User: The target is a polymerase nucleotidyl transferase domain-containing protein from unclassified Ignavibacteria, possibly just one domain of it: MTNKVDAHLENILKILEQRLTTIFGLKLKKIILFGSYARGDYNNESDVDILMVIDEEHLSSYNTTLSKIELEFFSKYNLLFSIITENENYFDTNAARLPFLKNVNEEGVLVYG

The starting antibody Fv is: VH: QVQLVQSGAEVKKPGSSVKVSCKASGGSLYESLVSWVRQAPGQGLEWMGWIIQIFDATNYAQKFQGRVIITADESSNTAYMELNSLKSEDTAVYYCAKRGDDDEDEADRYGYAYLDIWGQGTMVTVSS VL: DIVLTQTPLSLPVSLGDQASISCRSSQSLLDRDGNNFLHWYLQKPGQSPKLLIYKGSSRASGVPDRFSGSGSGTDFTLKISRVEAEDLGVYFCSQSYGGYPITFGAGTKLELK

Here is the predicted structure of the unmutated complex.
């Protein structure tokens, strides 16, 4: 976490970490906060951008579960999480060269992993 | 207090299926992490899988993958475990169990997944 | 799968004795918050298992002070300071690291000499 993330968000990210690690188990390799919240330039309309790096080939199989978690967290904490997934090998192979993954790898705050 | 009441004992033939129910009084099973655990006569405990139905999240032990289906129904506050292609080695007592909801030490109510509340068990006998 | 090895498998006692049961995990069960994913259950004859200790050392509601759990990482101990007749039965350790799979030790039968 950056020193600028308040204790409220930090506590909610810990709850999210526990939820995701419980559901996805050892397949889940990393949780990375990126985007405006990672940079510290967010506003009250900003999404909380999360990348899940996961040992899974069929990423879309998690879409429903993740959407329901996002809705729960919005309802409980008034934070709009945007959780996207990436395959572990693809992330590791491309984090230095593909623009999006490079930005996540360079600017992101590691929440888990 | 949350109580879990399971369906009655069953005698099944090899190759058939069984579906055991687990009804809660108090608390919602639909929103709970519900585990199914079995115990063959004179043997130890064996975890089969769990569900958090509200998130469409299920996980099964590798041994039962492909034979077990765990579901929950919000309207009846009942969880179900269906085991297909039964064999004599599936003869066991089957338990549903869940974590209690009132642990203030936890950041997330599903964390640590320990089993505080247990059903009474359902004996399933598989014999020809 | 994480293997839990319980010793002894049978523990004959007299009422009033101190009893000690060991559980060793094939890998560490310690999380980043200093909590362990190790739990203890008692199953009395003809009954469902009952939670005694969770997270290594926390007593479940209604469990007497004579039960205590200790250890961390890979080595855990359940102690009974003075065995009573109601304590007889089979004790299981269980782990929930990573959310699943949940596994159990083989059990320790606490029985009268």
């Amino acid at each position: 976490m950056t020193n600028k993330v308040d204790a409220h968000l930090e506590n909610i990210l810990k709850i999210l970490e526990q939820r995701l690690t419980t559901i996805f188990g050892l397949k889940l390799k990393k949780i990375i906060l990126f985007g405006s919240y990672a940079r510290g330039d967010y506003n009250n309309e900003s999404d909380v951008d999360i990348l899940m790096v996961i040992d899974e080939e069929h990423l879309s199989s998690y879409n429903t579960t993740l959407s329901k978690i996002e809705l729960e967290f919005f309802s409980k904490y008034n934070l709009l999480f945007s959780i996207i997934t990436e395959n572990e090998n693809y992330f590791d192979t491309n984090a230095a060269r593909l623009p999006f993954l490079k930005n996540v790898n360079e600017e992101g705050v590691l929440v888990y992993g | 207090q949350v109580q879990l009441v399971q369906s009655g004992a069953e005698v099944k033939k090899p190759g058939s299926s069984v579906k055991v129910s687990c009804k809660a009084s108090g608390g919602s099973l639909y929103e709970s992490l519900v585990s199914w655990v079995r115990q063959a006569p004179g043997q130890g405990l064996e975890w089969m899988g769990w569900i958090i139905q509200i998130f469409d999240a299920t996980n099964y032990a590798q041994k039962f993958q492909g034979r077990v289906i765990i579901t929950a129904d919000e309207s009846s506050n009942t969880a179900y475990m269906e085991l297909n292609s039964l064999k004599s080695e599936d003869t066991a007592v089957y338990y549903c169990a869940k974590r209690g909801d009132d642990d203030e030490d936890e950041a997330d109510r599903y964390g640590y997944a320990y089993l505080d509340i247990w059903g009474q068990g359902t004996m399933v006998t598989v014999s020809s | 799968d994480i293997v839990l090895t319980q010793t002894p498998l049978s523990l004959p006692v007299s009422l009033g004795d101190q009893a000690s049961i060991s559980c060793r995990s094939s890998q560490s069960l310690l999380d980043r918050d200093g909590n362990n994913f190790l739990h203890w259950y008692l199953q009395k004859p003809g009954q469902s298992p009952k939670l005694l200790i969770y997270k290594g050392s926390s007593r479940a509601s209604g469990v007497p002070d004579r039960f205590s759990g200790s250890g961390s990482g890979t080595d855990f101990t359940l102690k009974i300071s003075r065995v009573e007749a109601e304590d007889l039965g089979v004790y299981f350790c269980s782990q929930s690291y990573g959310g699943y799979p949940i596994t159990f030790g083989a059990g320790t039968k606490l029985e009268l000499k």

Where does it sit?

Reply: Mainly on a helical patch, with each chain numbered sequentially rather than by an antibody scheme. Heavy-chain CDR-H2 covers target Thr22 and Ile23 and reaches Lys68, Ile69 and Glu72, while CDR-H3 lies against Ile15, Gln18 and Arg19. The light chain meets target Glu17, Phe24, Gly25, Val111 and Tyr112. All structures and outcomes here are predictions, with no measurements behind them.

User: Heavy-chain Ile52 packs against target Ile23. Where does Ile52Tyr stand relative to the starting design?

Reply: About level in predicted binding, so it is not kept. The tyrosine retains Ile23 and both packs against and hydrogen-bonds to target Arg19. However, the pose shifts and heavy-chain Asn59 and Asp108 lose hydrogen bonds, so gains and losses may cancel.

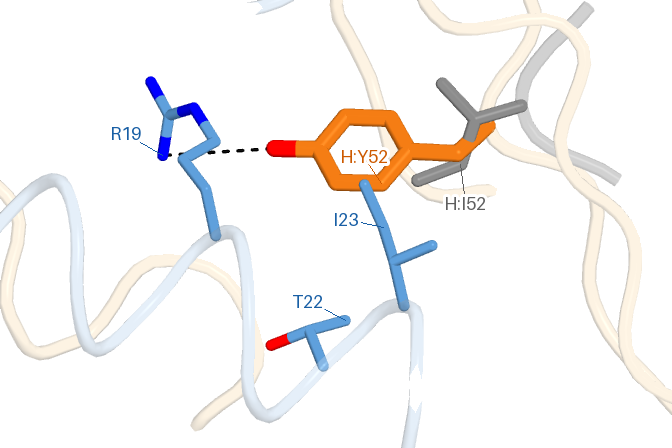
Heavy-chain Ile52Tyr near target Arg19, Thr22 and Ile23, with the old side chain gray, the new one orange and target residues blue. These views use one predicted model apiece and draw its polar contacts as dashes; a bond that most other predictions lack is treated as absent in the text.

User: Heavy-chain Ala107, in CDR-H3, only grazes target Ile15 and Gln18. What is the impact of Ala107Leu?

Reply: Predicted binding strength increases, making this the best design so far. Leucine packs against target Lys14 and Ile15. Its longer side chain probably reaches nonpolar surface that alanine cannot, outweighing the loss of a salt bridge from heavy-chain Asp56 and a hydrogen bond from Asp108.

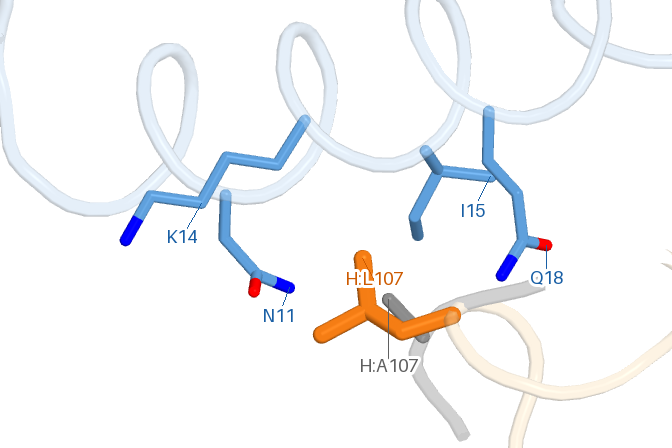
Heavy-chain Ala107Leu near target Asn11, Lys14, Ile15 and Gln18.

User: Heavy-chain Leu33, in CDR-H1, brushes target Thr22. Does Leu33Phe leave binding unchanged?

Reply: No, predicted binding goes down, and leucine stays. The ring packs against target Thr22 and Ile23, but heavy-chain Ala57 loses Ile23 and Glu106 loses its salt bridge to target Arg19. The extra bulk may displace useful neighbours.

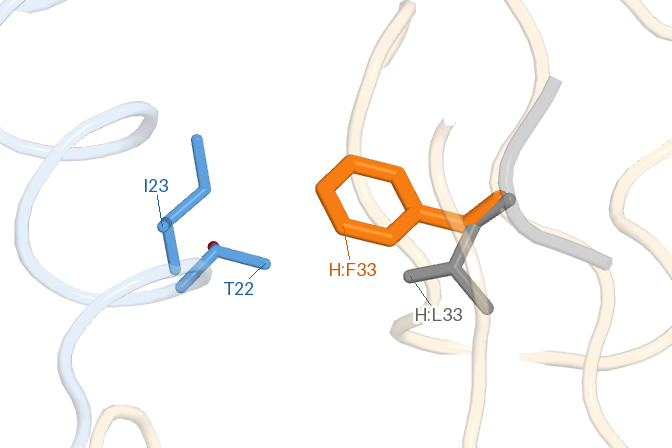
Heavy-chain Leu33Phe near target Thr22 and Ile23.

User: Heavy-chain Phe55 lies against target Arg19, Ile23, Lys68, Ile69 and Glu72, and its backbone hydrogen-bonds to Thr65. Heavy-chain Asp108 now only skims Gln18. How do Phe55Met and Asp108Leu together affect recognition?

Reply: Predicted recognition suffers badly, and the pair is dropped. No reliable pose emerges. Flexible methionine may fill the space between the helices less well than a ring, and leucine removes a negative charge near target Arg19, but the two effects cannot be separated.

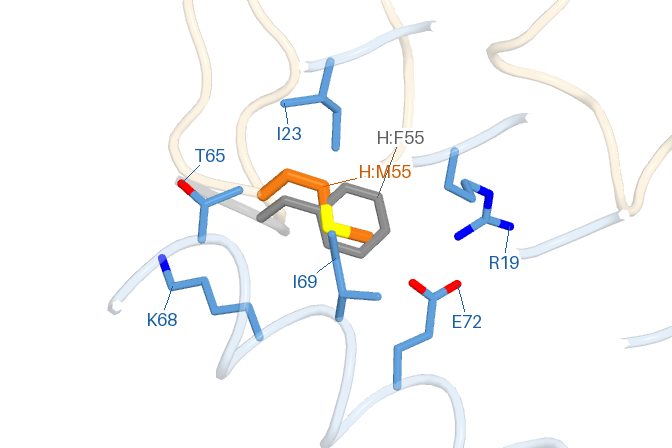
Heavy-chain Phe55Met near target Arg19, Ile23, Thr65, Lys68, Ile69 and Glu72.

User: Heavy-chain Glu31 forms a salt bridge with target Lys76, close to the like-charged Glu72. Light-chain Gly98 lightly touches target Thr21, Thr22, Gly25 and Leu26. Where does heavy-chain Glu31Phe with light-chain Gly98Leu stand?

Reply: Far behind the best design so far in predicted binding. The complex cannot be modelled with confidence. Losing the salt bridge or crowding the glycine's place in CDR-L3 could each be responsible.

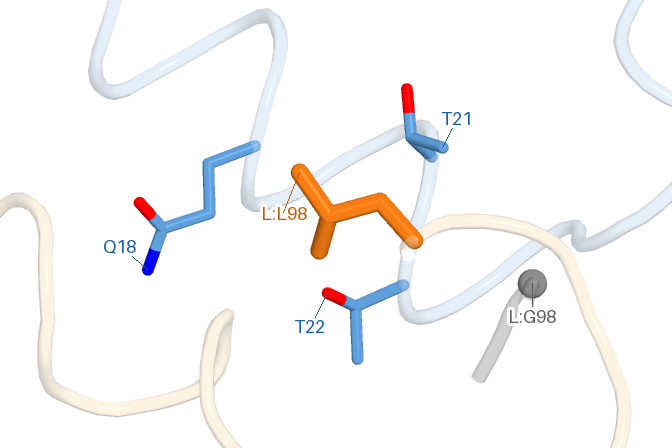
Light-chain Gly98Leu near target Gln18, Thr21 and Thr22.

User: Heavy-chain Gly111 grazes target Gln18 and Thr22, while Ala113 has no consistent contact. What do Gly111Ala and Ala113Pro do to binding strength?

Reply: It is predicted to increase, and both join Ala107Leu in the best design so far. Ala111 packs against target Gln18, while Pro113 stays out of contact. Heavy-chain Asp108 regains its backbone hydrogen bond to Gln18, and Ile52 packs against target Ile23 again. Both substitutions restrict the backbone and may steady CDR-H3, though neither can be credited alone.

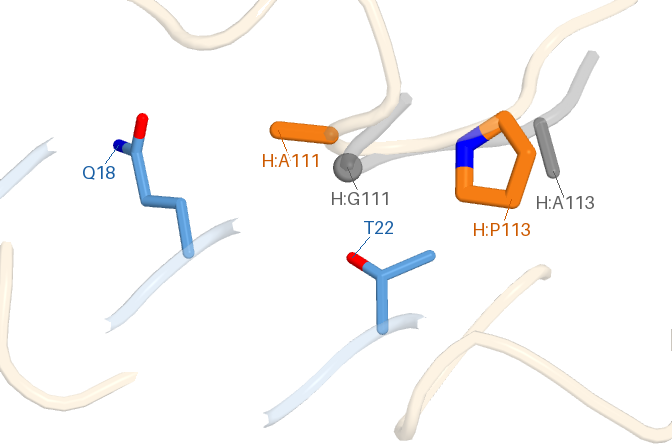
Heavy-chain Gly111Ala and Ala113Pro, with target Gln18 and Thr22.

User: Heavy-chain Arg109 has no lasting contact with the target. Is binding unchanged by Arg109His?

Reply: No, it falls in the prediction, so arginine stays. Histidine only just reaches target Lys76, and the contacts do not explain the decline.

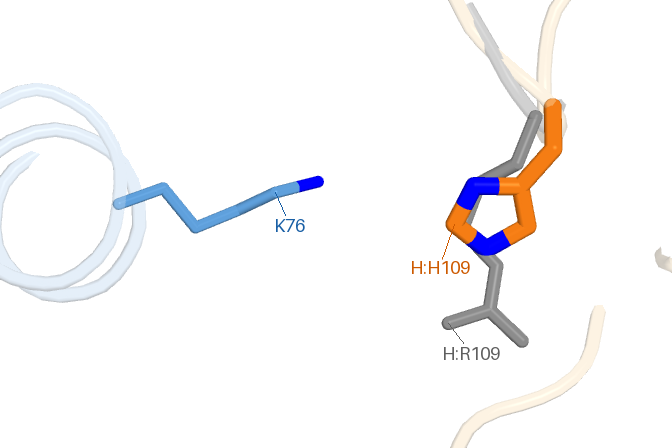
Heavy-chain Arg109His near target Lys76.

User: Heavy-chain Phe55 still spans the two helices, and Tyr110 rests on target Arg19. How does recognition fare with Phe55Leu and Tyr110Val?

Reply: It is predicted to suffer greatly, so neither is kept. There is no dependable pose to inspect. Aromatic faces stack well against arginine, and this pair removes two from target Arg19, a plausible cause that does not single out either substitution.

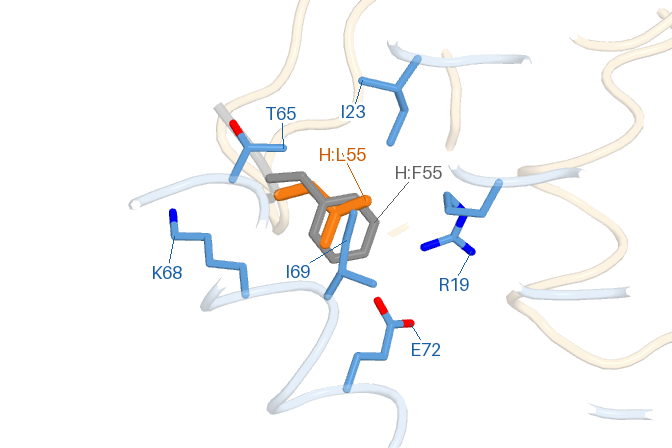
Heavy-chain Phe55Leu near target Arg19, Ile23, Thr65, Lys68, Ile69 and Glu72.

User: Where does heavy-chain Tyr110Arg stand, changing only that ring on target Arg19?

Reply: Far behind in predicted binding, and it is discarded. The new arginine leaves Arg19, packs against target Gln18 and comes close to Lys14. Heavy-chain Asp108 also loses its packing on Ile15 and Gln18. Lost stacking and repulsion from an already positive patch may both contribute.

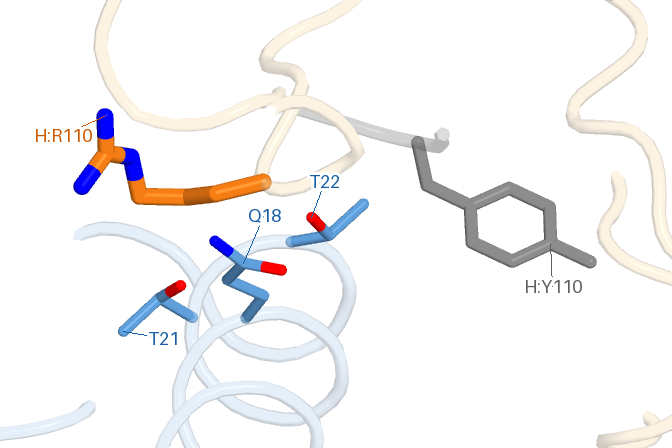
Heavy-chain Tyr110Arg near target Gln18, Thr21 and Thr22, with the old binder laid onto the new pose.

User: Light-chain Arg32 forms a salt bridge with target Glu17, hydrogen-bonds to the Val111 backbone and packs against Tyr112, with Lys14 nearby. What is the impact of light-chain Arg32Met plus Arg109Leu at the non-contacting heavy-chain position?

Reply: Predicted binding strength drops sharply, and both arginines stay. No trustworthy pose is found. Methionine cannot reproduce the polar bonds of Arg32, but the earlier setback at heavy-chain 109 suggests that position could matter too.

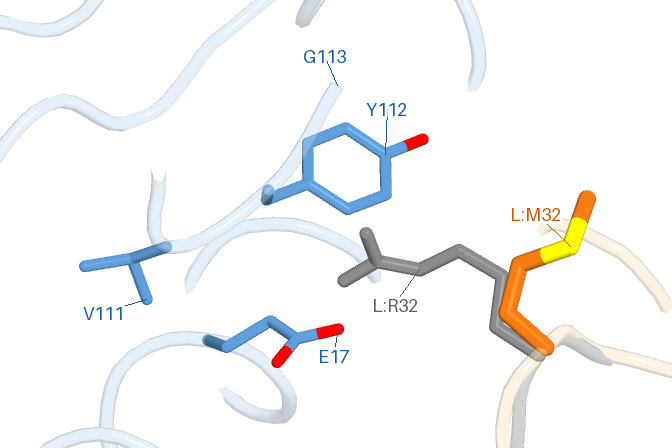
Light-chain Arg32Met near target Glu17, Val111, Tyr112 and Gly113, with the variant laid onto the earlier design's pose.

User: Light-chain Tyr100 packs against target Phe24 and Gly25 and hydrogen-bonds to the Phe24 backbone. Does Tyr100Asn leave binding as it is?

Reply: No, predicted binding goes down steeply, so tyrosine stays. Asparagine merely brushes target Leu26, and heavy-chain Asn59 loses its hydrogen bond to the Ile23 backbone. The short amide seems unable to supply the ring's reach or packing surface.

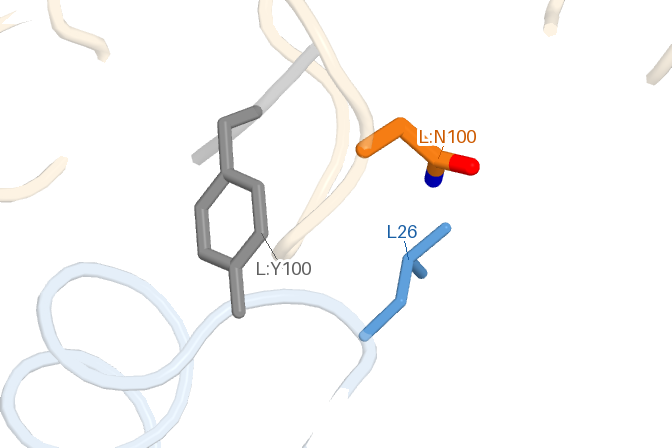
Light-chain Tyr100Asn near target Leu26, with the old binder laid onto the new pose.

User: Heavy-chain Trp50 covers target Thr22 and Ile23, while Glu106 currently has no stable contact. What happens to recognition with Trp50Thr and Glu106Asn?

Reply: It suffers severely in the prediction, and the pair is set aside. The binder gets no convincing placement. Threonine probably leaves a gap where the broad indole lay, although the lost charge at 106 may share the blame.

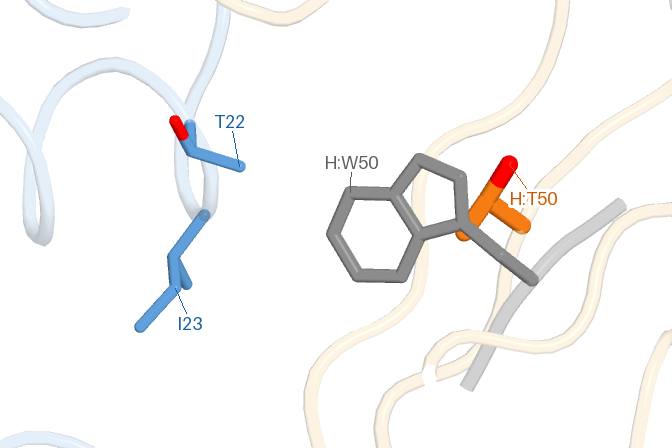
Heavy-chain Trp50Thr near target Thr22 and Ile23.

User: Back at heavy-chain Tyr110, which packs against target Arg19, where does Tyr110Phe stand?

Reply: Far behind the best design so far in predicted binding. Phenylalanine still packs against Arg19, so a ring alone is not enough. Heavy-chain Arg109 gains a salt bridge with target Glu72 but approaches the like-charged Arg19. The hydroxyl may help organise the loop, though the contacts offer no clear explanation.

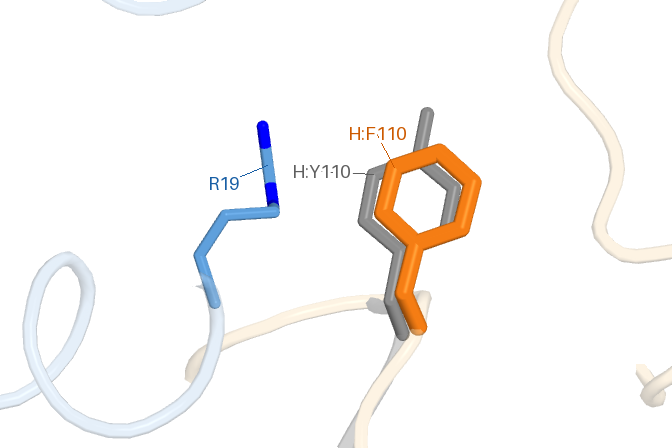
Heavy-chain Tyr110Phe beside target Arg19.

User: Heavy-chain Ile54 skims target Lys68, and Leu107 by now only grazes Gln18. What is the impact of Ile54Thr with Leu107Phe?

Reply: Predicted binding strength decreases greatly, so neither carries forward. Threonine still skims Lys68, phenylalanine finds no steady contact, and heavy-chain Asp108 loses its hydrogen bond and packing with Gln18. The ring may unsettle CDR-H3, but its effect is not isolated.

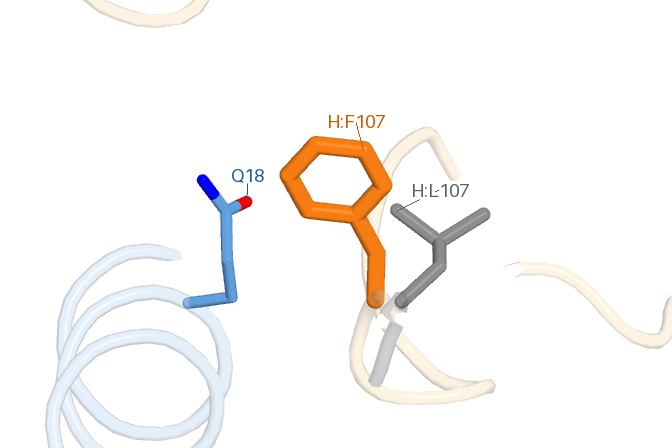
Heavy-chain Leu107Phe near target Gln18.

User: Is binding unchanged if heavy-chain Ile54Thr instead accompanies light-chain Tyr100Trp, replacing the ring on target Phe24 and Gly25?

Reply: No, predicted binding goes down, and this pair is dropped too. Tryptophan keeps that packing but hydrogen-bonds to the target backbone at Ile23 instead of Phe24. The altered geometry may fit less well, or Thr54, still barely in contact, may carry the cost.

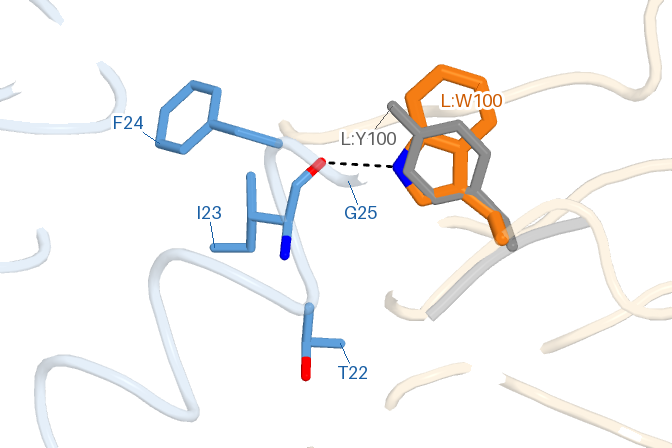
Light-chain Tyr100Trp near target Thr22, Ile23, Phe24 and Gly25.

User: Heavy-chain Asp105 makes no regular contact. How is recognition affected by heavy-chain Asp105Thr with light-chain Tyr100His, again at the Phe24 contact?

Reply: Predicted recognition suffers, and neither is retained. Thr105 stays out of contact, while histidine packs against target Leu26 in place of Phe24 and Gly25. Like asparagine, it may be too short for tyrosine's hydrogen bond, though the heavy-chain substitution could also contribute.

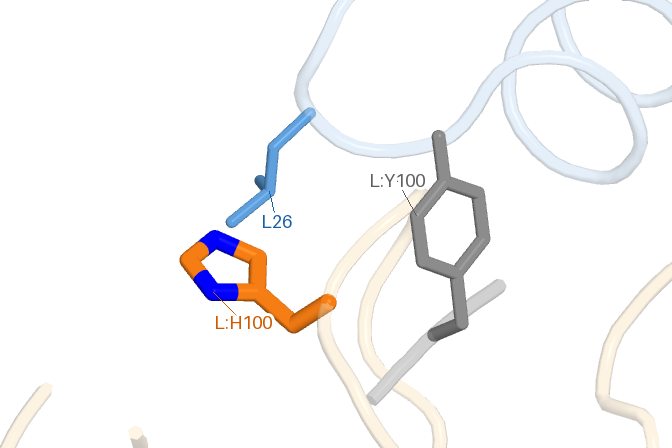
Light-chain Tyr100His near target Leu26, with the old binder laid onto the new pose.

User: Light-chain Gly99 lightly touches target Thr22. Where does Gly99Thr stand?

Reply: Far behind in predicted binding, so glycine stays. Threonine packs against target Thr21, Gly25 and Leu26, and forms a backbone-to-backbone hydrogen bond with Leu26. Yet heavy-chain Asn59 loses its bond to target Ile23, and Phe55 loses Glu72. The branched side chain may buy local contacts by pushing the heavy chain out of position.

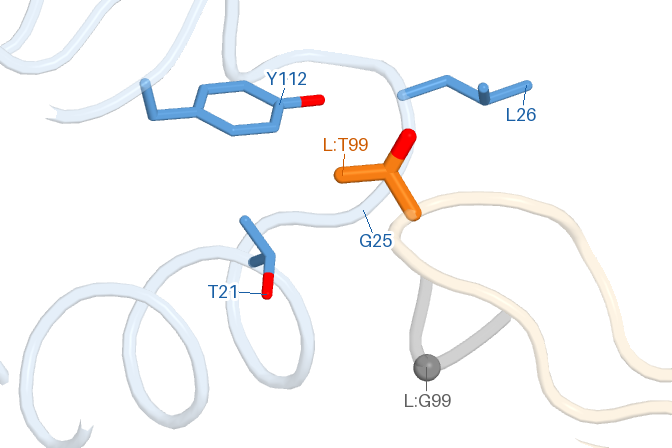
Light-chain Gly99Thr near target Thr21, Gly25, Leu26 and Tyr112, with the old binder laid onto the new pose.

User: Which design is best overall?

Reply: The one from step 6, carrying heavy-chain Ala107Leu, Gly111Ala and Ala113Pro. It is predicted to bind far better than the start, with a confidently modelled interface. Its sequence is: VH: QVQLVQSGAEVKKPGSSVKVSCKASGGSLYESLVSWVRQAPGQGLEWMGWIIQIFDATNYAQKFQGRVIITADESSNTAYMELNSLKSEDTAVYYCAKRGDDDEDELDRYAYPYLDIWGQGTMVTVSS VL: DIVLTQTPLSLPVSLGDQASISCRSSQSLLDRDGNNFLHWYLQKPGQSPKLLIYKGSSRASGVPDRFSGSGSGTDFTLKISRVEAEDLGVYFCSQSYGGYPITFGAGTKLELK

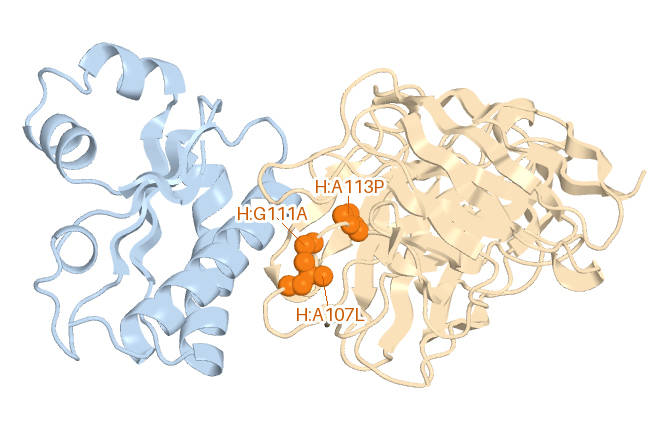
The whole final complex, with the target pale blue, the binder pale orange and side chains that differ from the start as orange spheres.

User: What does this target want from a binder?

Reply: The predictions favor aromatic cover over its helices: heavy-chain Trp50 on target Thr22 and Ile23, Phe55 between Arg19 and Ile69, and specifically tyrosine at heavy-chain 110 against Arg19. Light-chain 100 also does best as tyrosine, which both packs against target Phe24 and bonds to its backbone. The evidence for Trp50 and Phe55 comes only from paired substitutions.

Complementary charges surround these rings. Heavy-chain Asp56 and Asp108 meet target Lys68 and Arg19, while light-chain Arg32 and Asp33 meet Glu17 and Lys14. Heavy-chain Asn59 adds a hydrogen bond to the target's Ile23 backbone.

In CDR-H3, the predictions favor modest nonpolar additions and perhaps a stiffer loop: leucine at 107, and alanine at 111 together with proline at 113. They disfavor positive charge at heavy-chain 110, replacing heavy-chain Arg109, and extra bulk at heavy-chain 33 or light-chain 99, where new contacts come at the expense of existing ones.